A leucine on a β-strand, next to a second leucine and flanked by charged residues, marks this site on the target, a cell division inhibitor protein. The binder is a helical minibinder of 93 residues. All structures are predicted, and each effect comes from comparing modelled interfaces, not from measurement.

Target sequence: MVHQHYGTQTVNRGAVMPGMLVKHKDGTWTASANLRGRLYLHRGIERTYTRDLLVEVFLDGRGNGLNH

Starting binder: GPPDDELTQEEYDRAADTLYRMTRRLVRQGASPARIRRTFRQLIAHSQGPRLRRFYEIGEELFMEAVAAGTDAAYERAREELKRRQAAILRAQ

Predicted complex (target, then binder):
């Protein structure tokens, strides 16, 4: 389920906090951890990670990253 | 992660490609030059170390010049020059 959002922003992988919604491979994922250069993501029972330096996060109406 | 991640040239090249796409998307969406510059400044502010900060500072300079020129060739040159400058920095280390 995609939350209501006000667009996306490209940010450093290292700036992603757990709970933020991340656009990854044309889907919406929730950040779970950010460790040793890997941003871990989950979507239900699906788990993955990215090493991309730059990632897109979904924004709320104030320009902050959306939390789940 | 550690403040100064050791990135390969390949990783920097991918980041340069991403900055190119980010900048072109913002222009297509009608973002002002001020908003585009602010986006780069957020990347700089949240960089995890001086190497990443320097990379984004160079990127901001080059892509804002391309925005002002407004031609496809200017954006292509900015992307390639960013890669070239970052490669030179890595070789010097």
């Amino acid at each position: 389920m995609v939350h209501q959002h006000y667009g996306t922003q490209t940010v450093n992988r290292g700036a992603v906090m757990p709970g933020m919604l991340v656009k990854h491979k044309d889907g919406t994922w929730t950040a779970s951890a950010n460790l040793r250069g890997r941003l871990y993501l989950h979507r239900g029972i699906e788990r993955t990670y990215t090493r991309d330096l730059l990632v897109e996060v979904f924004l709320d109406g104030r320009g902050n990253g959306l939390n789940h | 992660g550690p403040p100064d991640d050791e990135l390969t040239q390949e990783e920097y090249d991918r980041a340069a490609d991403t900055l190119y796409r980010m900048t072109r998307r913002l222009v297509r969406q009608g973002a002002s030059p001020a908003r585009i510059r602010r986006t780069f400044r957020q990347l700089i502010a949240h960089s995890q170390g001086p190497r990443l900060r320097r990379f984004y500072e160079i990127g901001e300079e080059l892509f804002m010049e391309a925005v002002a020129a407004g031609t496809d060739a200017a954006y292509e040159r900015a992307r390639e020059e960013l890669k070239r400058r970052q490669a030179a920095i890595l070789r010097a280390q």

Each variant is made from, and compared with, the best design so far, called the parent. Edits always refer to the binder.

A15M and M22H, both in helix 1, lower predicted affinity. One enlarges a small side chain and the other makes a hydrophobic one more polar. Neither parent nor variant can be placed reliably on the target, so contacts offer no explanation.

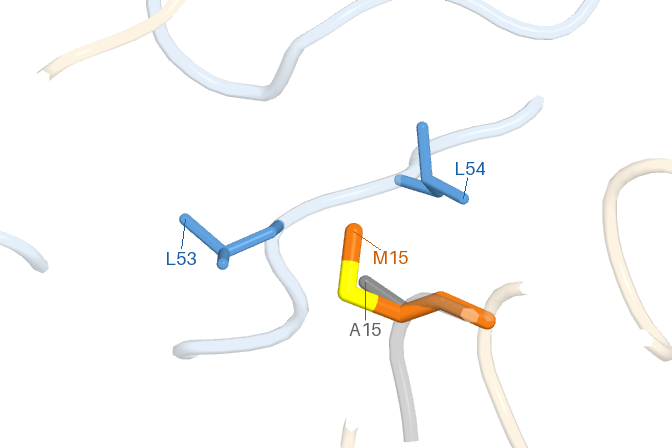
A15M near target Leu53 and Leu54, with the old side chain in gray, the new one in orange and target residues in blue. Each close-up shows one of several predicted models, with close polar atoms joined by dashes; the text follows the consensus of the predictions, so the two can differ.

With T18F and R25Y, the variant is expected to be a weaker binder. Both edits put aromatic rings on helix 1, but the binding mode stays uncertain, and the loss cannot be assigned to either.

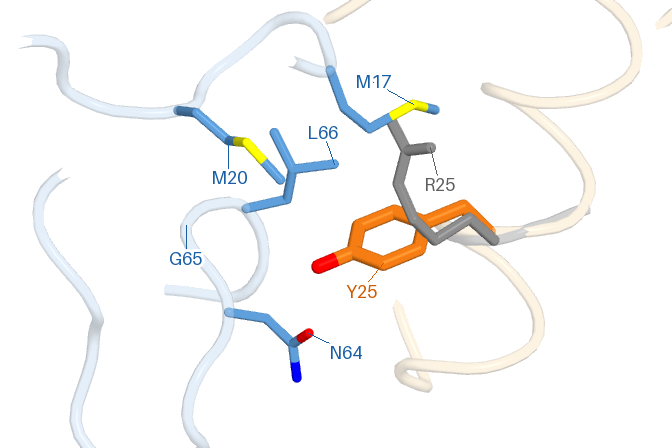
R25Y near target Met17, Met20 and Leu66, with the old binder superimposed on the new pose.

E11W with A15W reduces predicted binding. The tryptophans add a great deal of nonpolar surface to helix 1, yet the binder still finds no well-defined position.

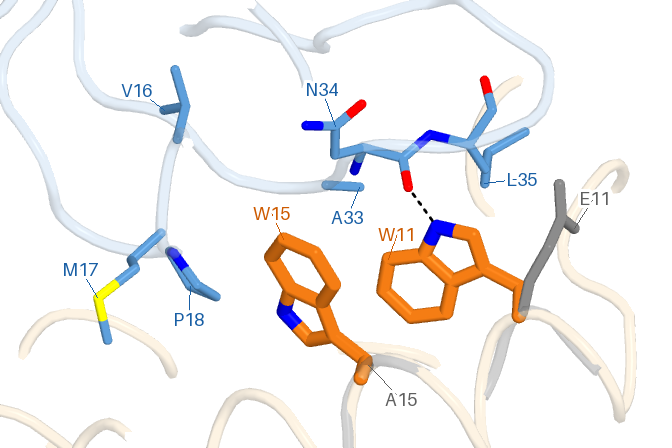
E11W and A15W near target Val16, Met17, Pro18 and Leu35, with the old binder overlaid on the new pose.

Q42M in helix 2 and Q48E in the following loop leave predicted affinity about the same. There are no trustworthy contacts to compare, and the starting design remains the parent.

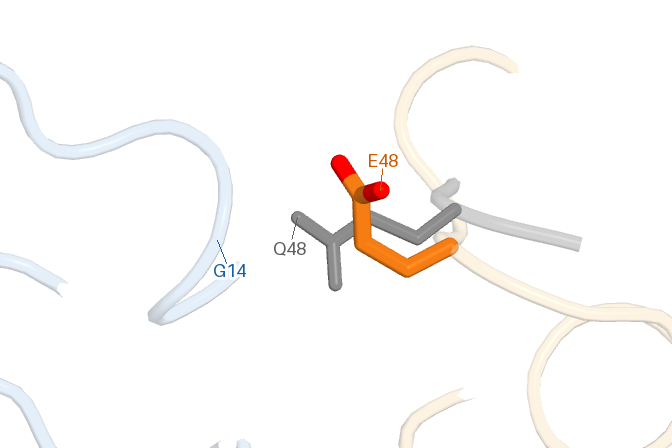
Q48E beside target Gly14.

Y56L, in helix 3, raises predicted affinity sharply. The binder now adopts a well-defined pose, with its Leu56 against target Leu54. Leucine probably suits this nonpolar neighbour better than tyrosine does, with its larger ring and polar hydroxyl. This variant becomes the parent.

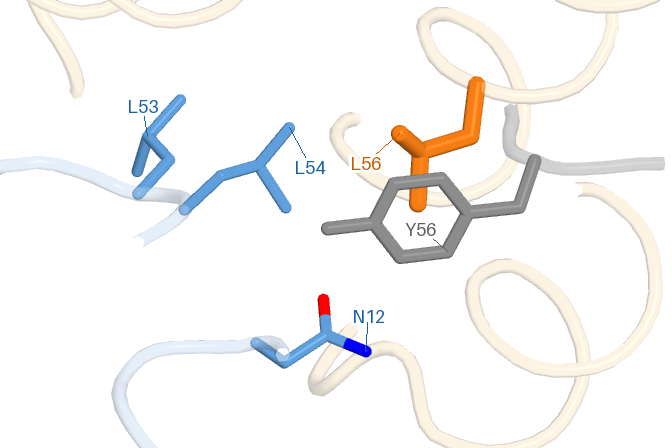
Y56L with target Asn12, Leu53 and Leu54.

The variant carrying T18N and S47T is expected to be a much weaker binder. In helix 1, binder Thr18 rests against target Leu54; asparagine keeps that contact and adds a hydrogen bond to the leucine's backbone. Loop position 47 only grazes target Asn12 as either serine or threonine. Meanwhile, binder Leu43 gains contact with target Leu54 but loses its backbone hydrogen bond to target Asn12. That loss, or a polar amide beside a leucine, may account for the drop. Neither edit is kept.

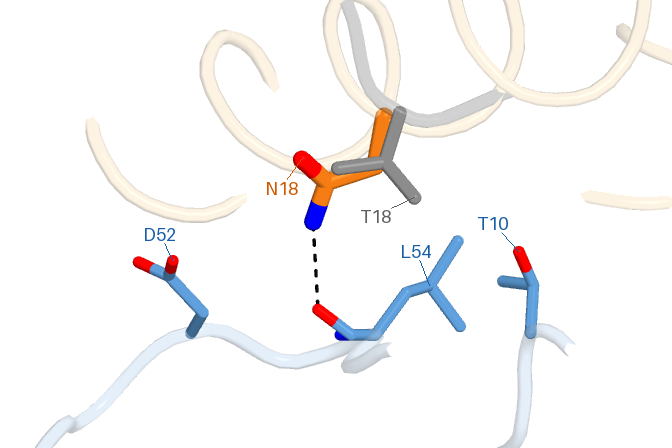
T18N with target Thr10, Asp52 and Leu54.

E6D and H46T together improve predicted binding. Binder Glu6, in a loop, hardly meets target Arg51, whereas the shorter Asp6 forms a salt bridge with it. In helix 2, Thr46 retains the backbone hydrogen bond that histidine makes to target Asn12 and adds a further hydrogen bond to that residue. Either polar contact could supply the gain, and both edits are carried forward.

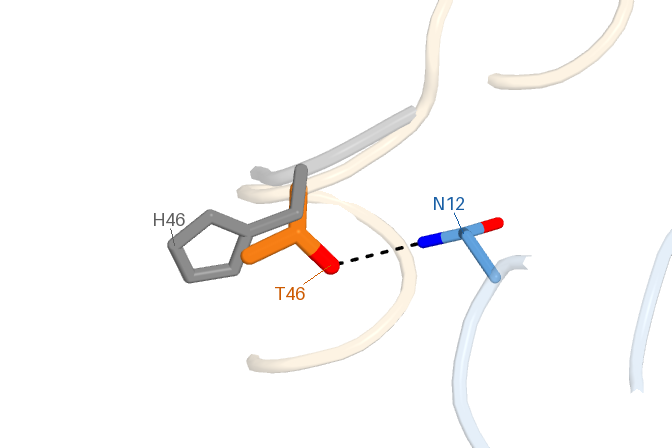
H46T beside target Asn12.

After S47A, predicted binding is essentially unchanged. Serine and alanine alike only brush target Asn12, which suggests that the hydroxyl at this loop position contributes little. The parent keeps Ser47.

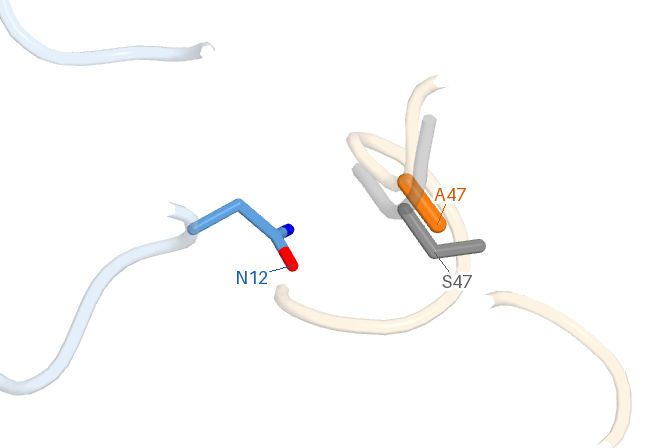
S47A beside target Asn12.

With L43G in helix 2, predicted affinity falls steeply. The parent's Leu43 lies against target Val11 and makes a backbone hydrogen bond to target Asn12; with glycine, the binder no longer docks convincingly. Glycine removes the hydrophobic side chain and may also loosen the helix that positions this bond. Leu43 stays.

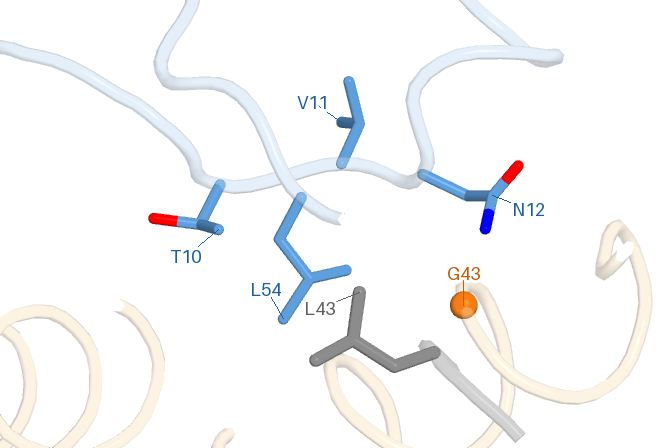
L43G with target Thr10, Val11, Asn12 and Leu54.

E11H with L52S is expected to give a stronger binder. In helix 1, Glu11 forms a salt bridge with target Arg51 and touches target Leu53, while His11 simply lies against Arg51. In helix 3, Leu52 has only glancing contact with target Asn12 and Leu53, whereas Ser52 settles against Leu53, as does binder Phe55. The smaller residue may let helix 3 sit closer, although the edits are not tested separately. Both enter the parent.

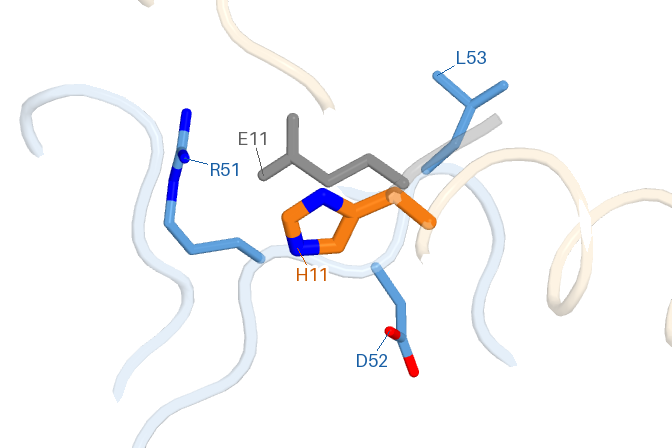
E11H with target Arg51, Asp52 and Leu53.

R14A and R25V, in helix 1, make little difference to predicted affinity. The arginines' salt bridges to target Asp52 and Glu56, respectively, disappear, and neither replacement keeps a lasting contact. Elsewhere, binder Pro3 gains a backbone hydrogen bond to target Arg51, binder Leu7 leans on that same arginine, and binder Asp4 pairs with target Arg13. These contacts may compensate, or the original bridges may be worth little. The parent retains both arginines.

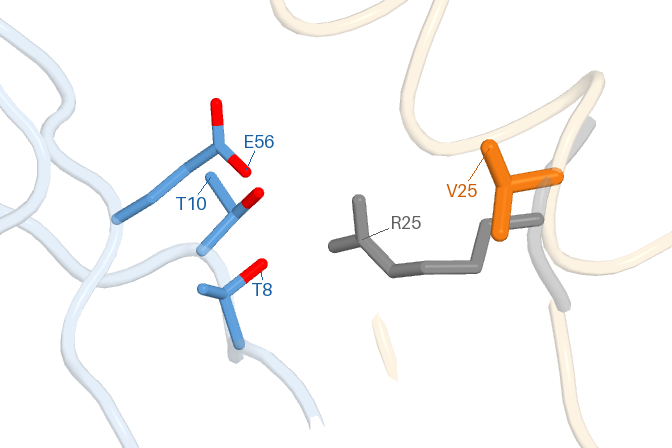
R25V with target Thr8, Thr10 and Glu56.

A15Y greatly reduces predicted binding. Binder Ala15, in helix 1, nestles against target Leu53 and Leu54. Tyrosine instead contacts target Asp52 and Leu53 and hydrogen-bonds to the latter's backbone. Binder His11 loses target Arg51, and binder Tyr12 and Phe55 lose target Leu53. The ring is probably too large for this spot and displaces its neighbours, so alanine is retained.

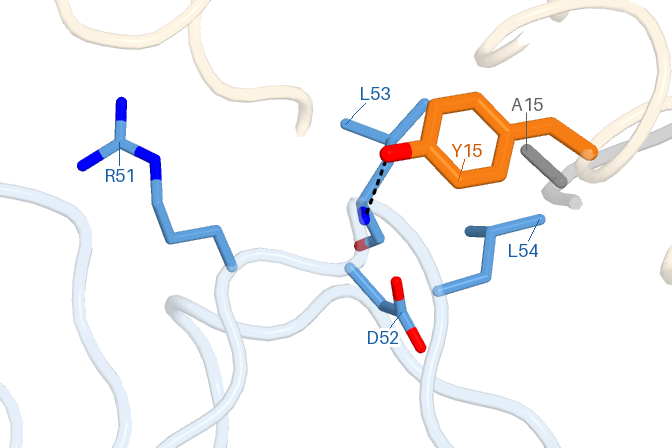
A15Y with target Arg51, Asp52, Leu53 and Leu54.

With Q86M, predicted affinity holds roughly steady. This helix 4 position makes no sustained contact with the target as either residue, and the edit is set aside.

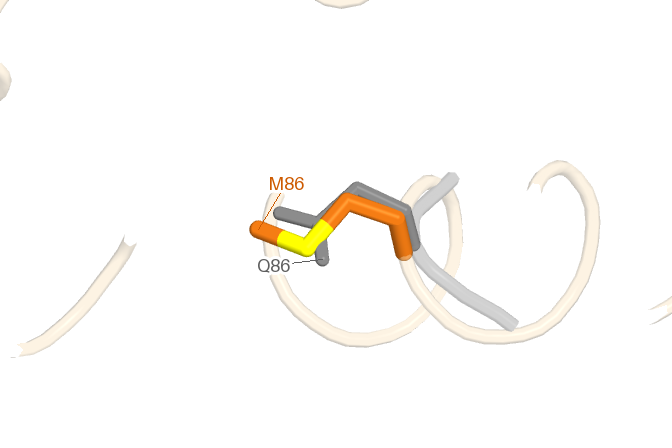
Q86M, with no target residue near enough to show.

The variant with E57R in helix 3 and A74S in helix 4 is expected to bind about as well as the parent. Neither position engages the target before or after. A backbone hydrogen bond appears between binder Pro3 and target Arg51 without evident benefit, and the parent stands.

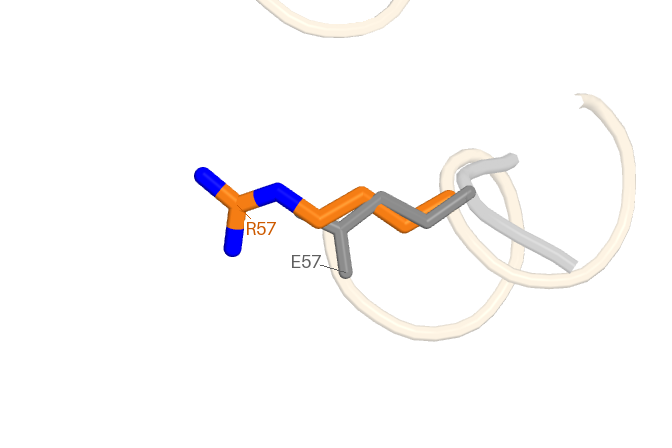
E57R, with no target residue within drawing range.

L7F together with L56F lowers predicted affinity. Loop residue Leu7 touches target Leu53, and Phe7 also reaches target Arg13. Binder Phe56 spreads beyond target Leu54 to Asn12 and Leu53. Binder Leu43 picks up target Leu54, while binder His11 parts from target Arg51. The rings touch more of the target but may disturb its fit with the binder. Both edits are dropped.

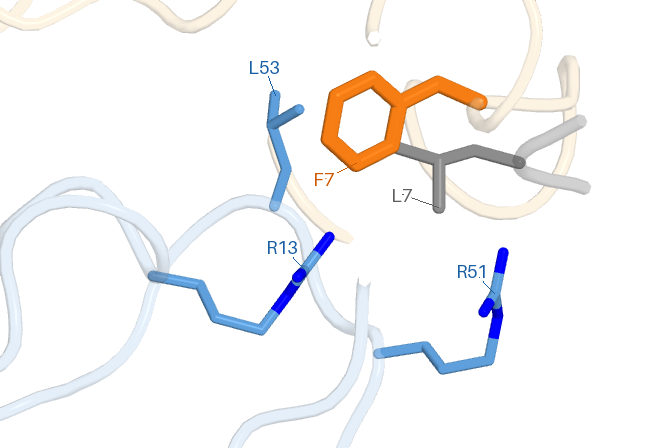
L7F with target Arg13, Arg51 and Leu53.

D6S and L56R are expected to make a weaker binder. At position 6, the salt bridge to target Arg51 becomes a hydrogen bond. Binder Arg56 gives up leucine's contact with target Leu54 and hydrogen-bonds to target Asn12. Although binder Leu43 now meets target Leu54, binder Gln48 leaves target Gly14, and binder Ser52 and Phe55 leave target Leu53. Losing the charge pair, the hydrophobic packing or both could be responsible. The parent is unchanged.

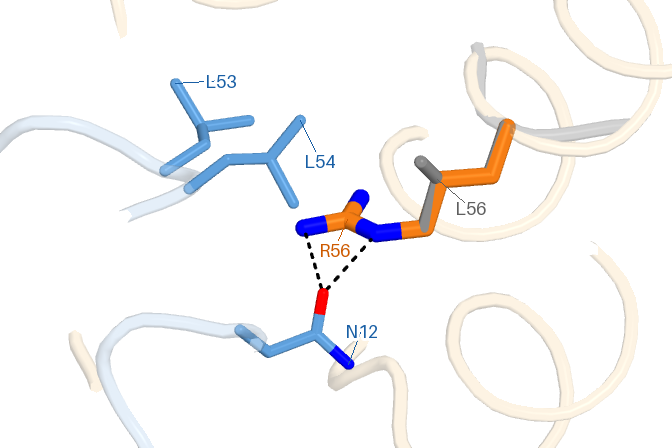
L56R with target Asn12, Leu53 and Leu54.

The best design overall carries E6D, E11H, H46T, L52S and Y56L, and is expected to be a much stronger binder than the start.

Final binder: GPPDDDLTQEHYDRAADTLYRMTRRLVRQGASPARIRRTFRQLIATSQGPRSRRFLEIGEELFMEAVAAGTDAAYERAREELKRRQAAILRAQ

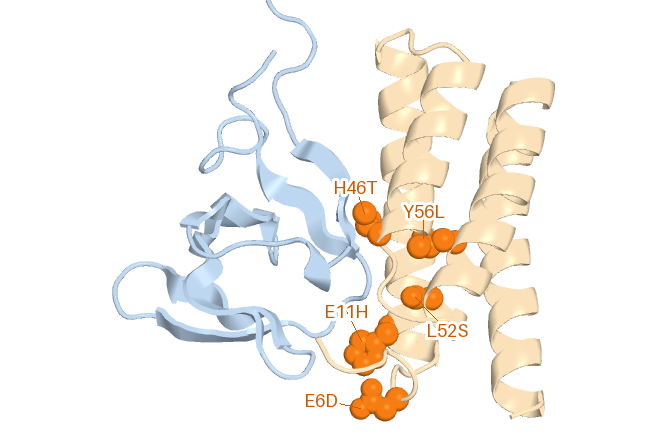
The whole final complex, with the target in pale blue, the binder in pale orange and side chains that differ from the start as orange spheres.

The predictions favor a binder that fits closely around target Leu53 and Leu54. Binder Leu7, Tyr12, Ser52 and Phe55 cover the first, Thr18, Leu19 and Leu56 cover the second, and Ala15 touches both. Nearby, binder Leu43, Met22 and Gln48 meet target Val11, Thr10 and Gly14, respectively. The clearest preferences come from single edits: a medium-sized aliphatic side chain at 56, a small one at 15, and leucine over glycine at 43.

Around this core, the favored design offers target Asn12 hydrogen bonds from Leu43 and Thr46, and meets target Arg51 with an acidic Asp6 and the ring of His11. Support for Asp6, His11, Thr18, Thr46 and Ser52 comes only from paired edits. Binder Arg14 pairs with target Asp52, and binder Arg21 and Arg25 with target Glu56, though Arg14 and Arg25 can go together at little predicted cost. The models argue against bulk at 15, glycine at 43 and tyrosine at 56, and, less directly, against phenylalanine or arginine at 56 and asparagine at 18. They also favor preserving the surrounding contacts over adding a hydrogen bond at their expense.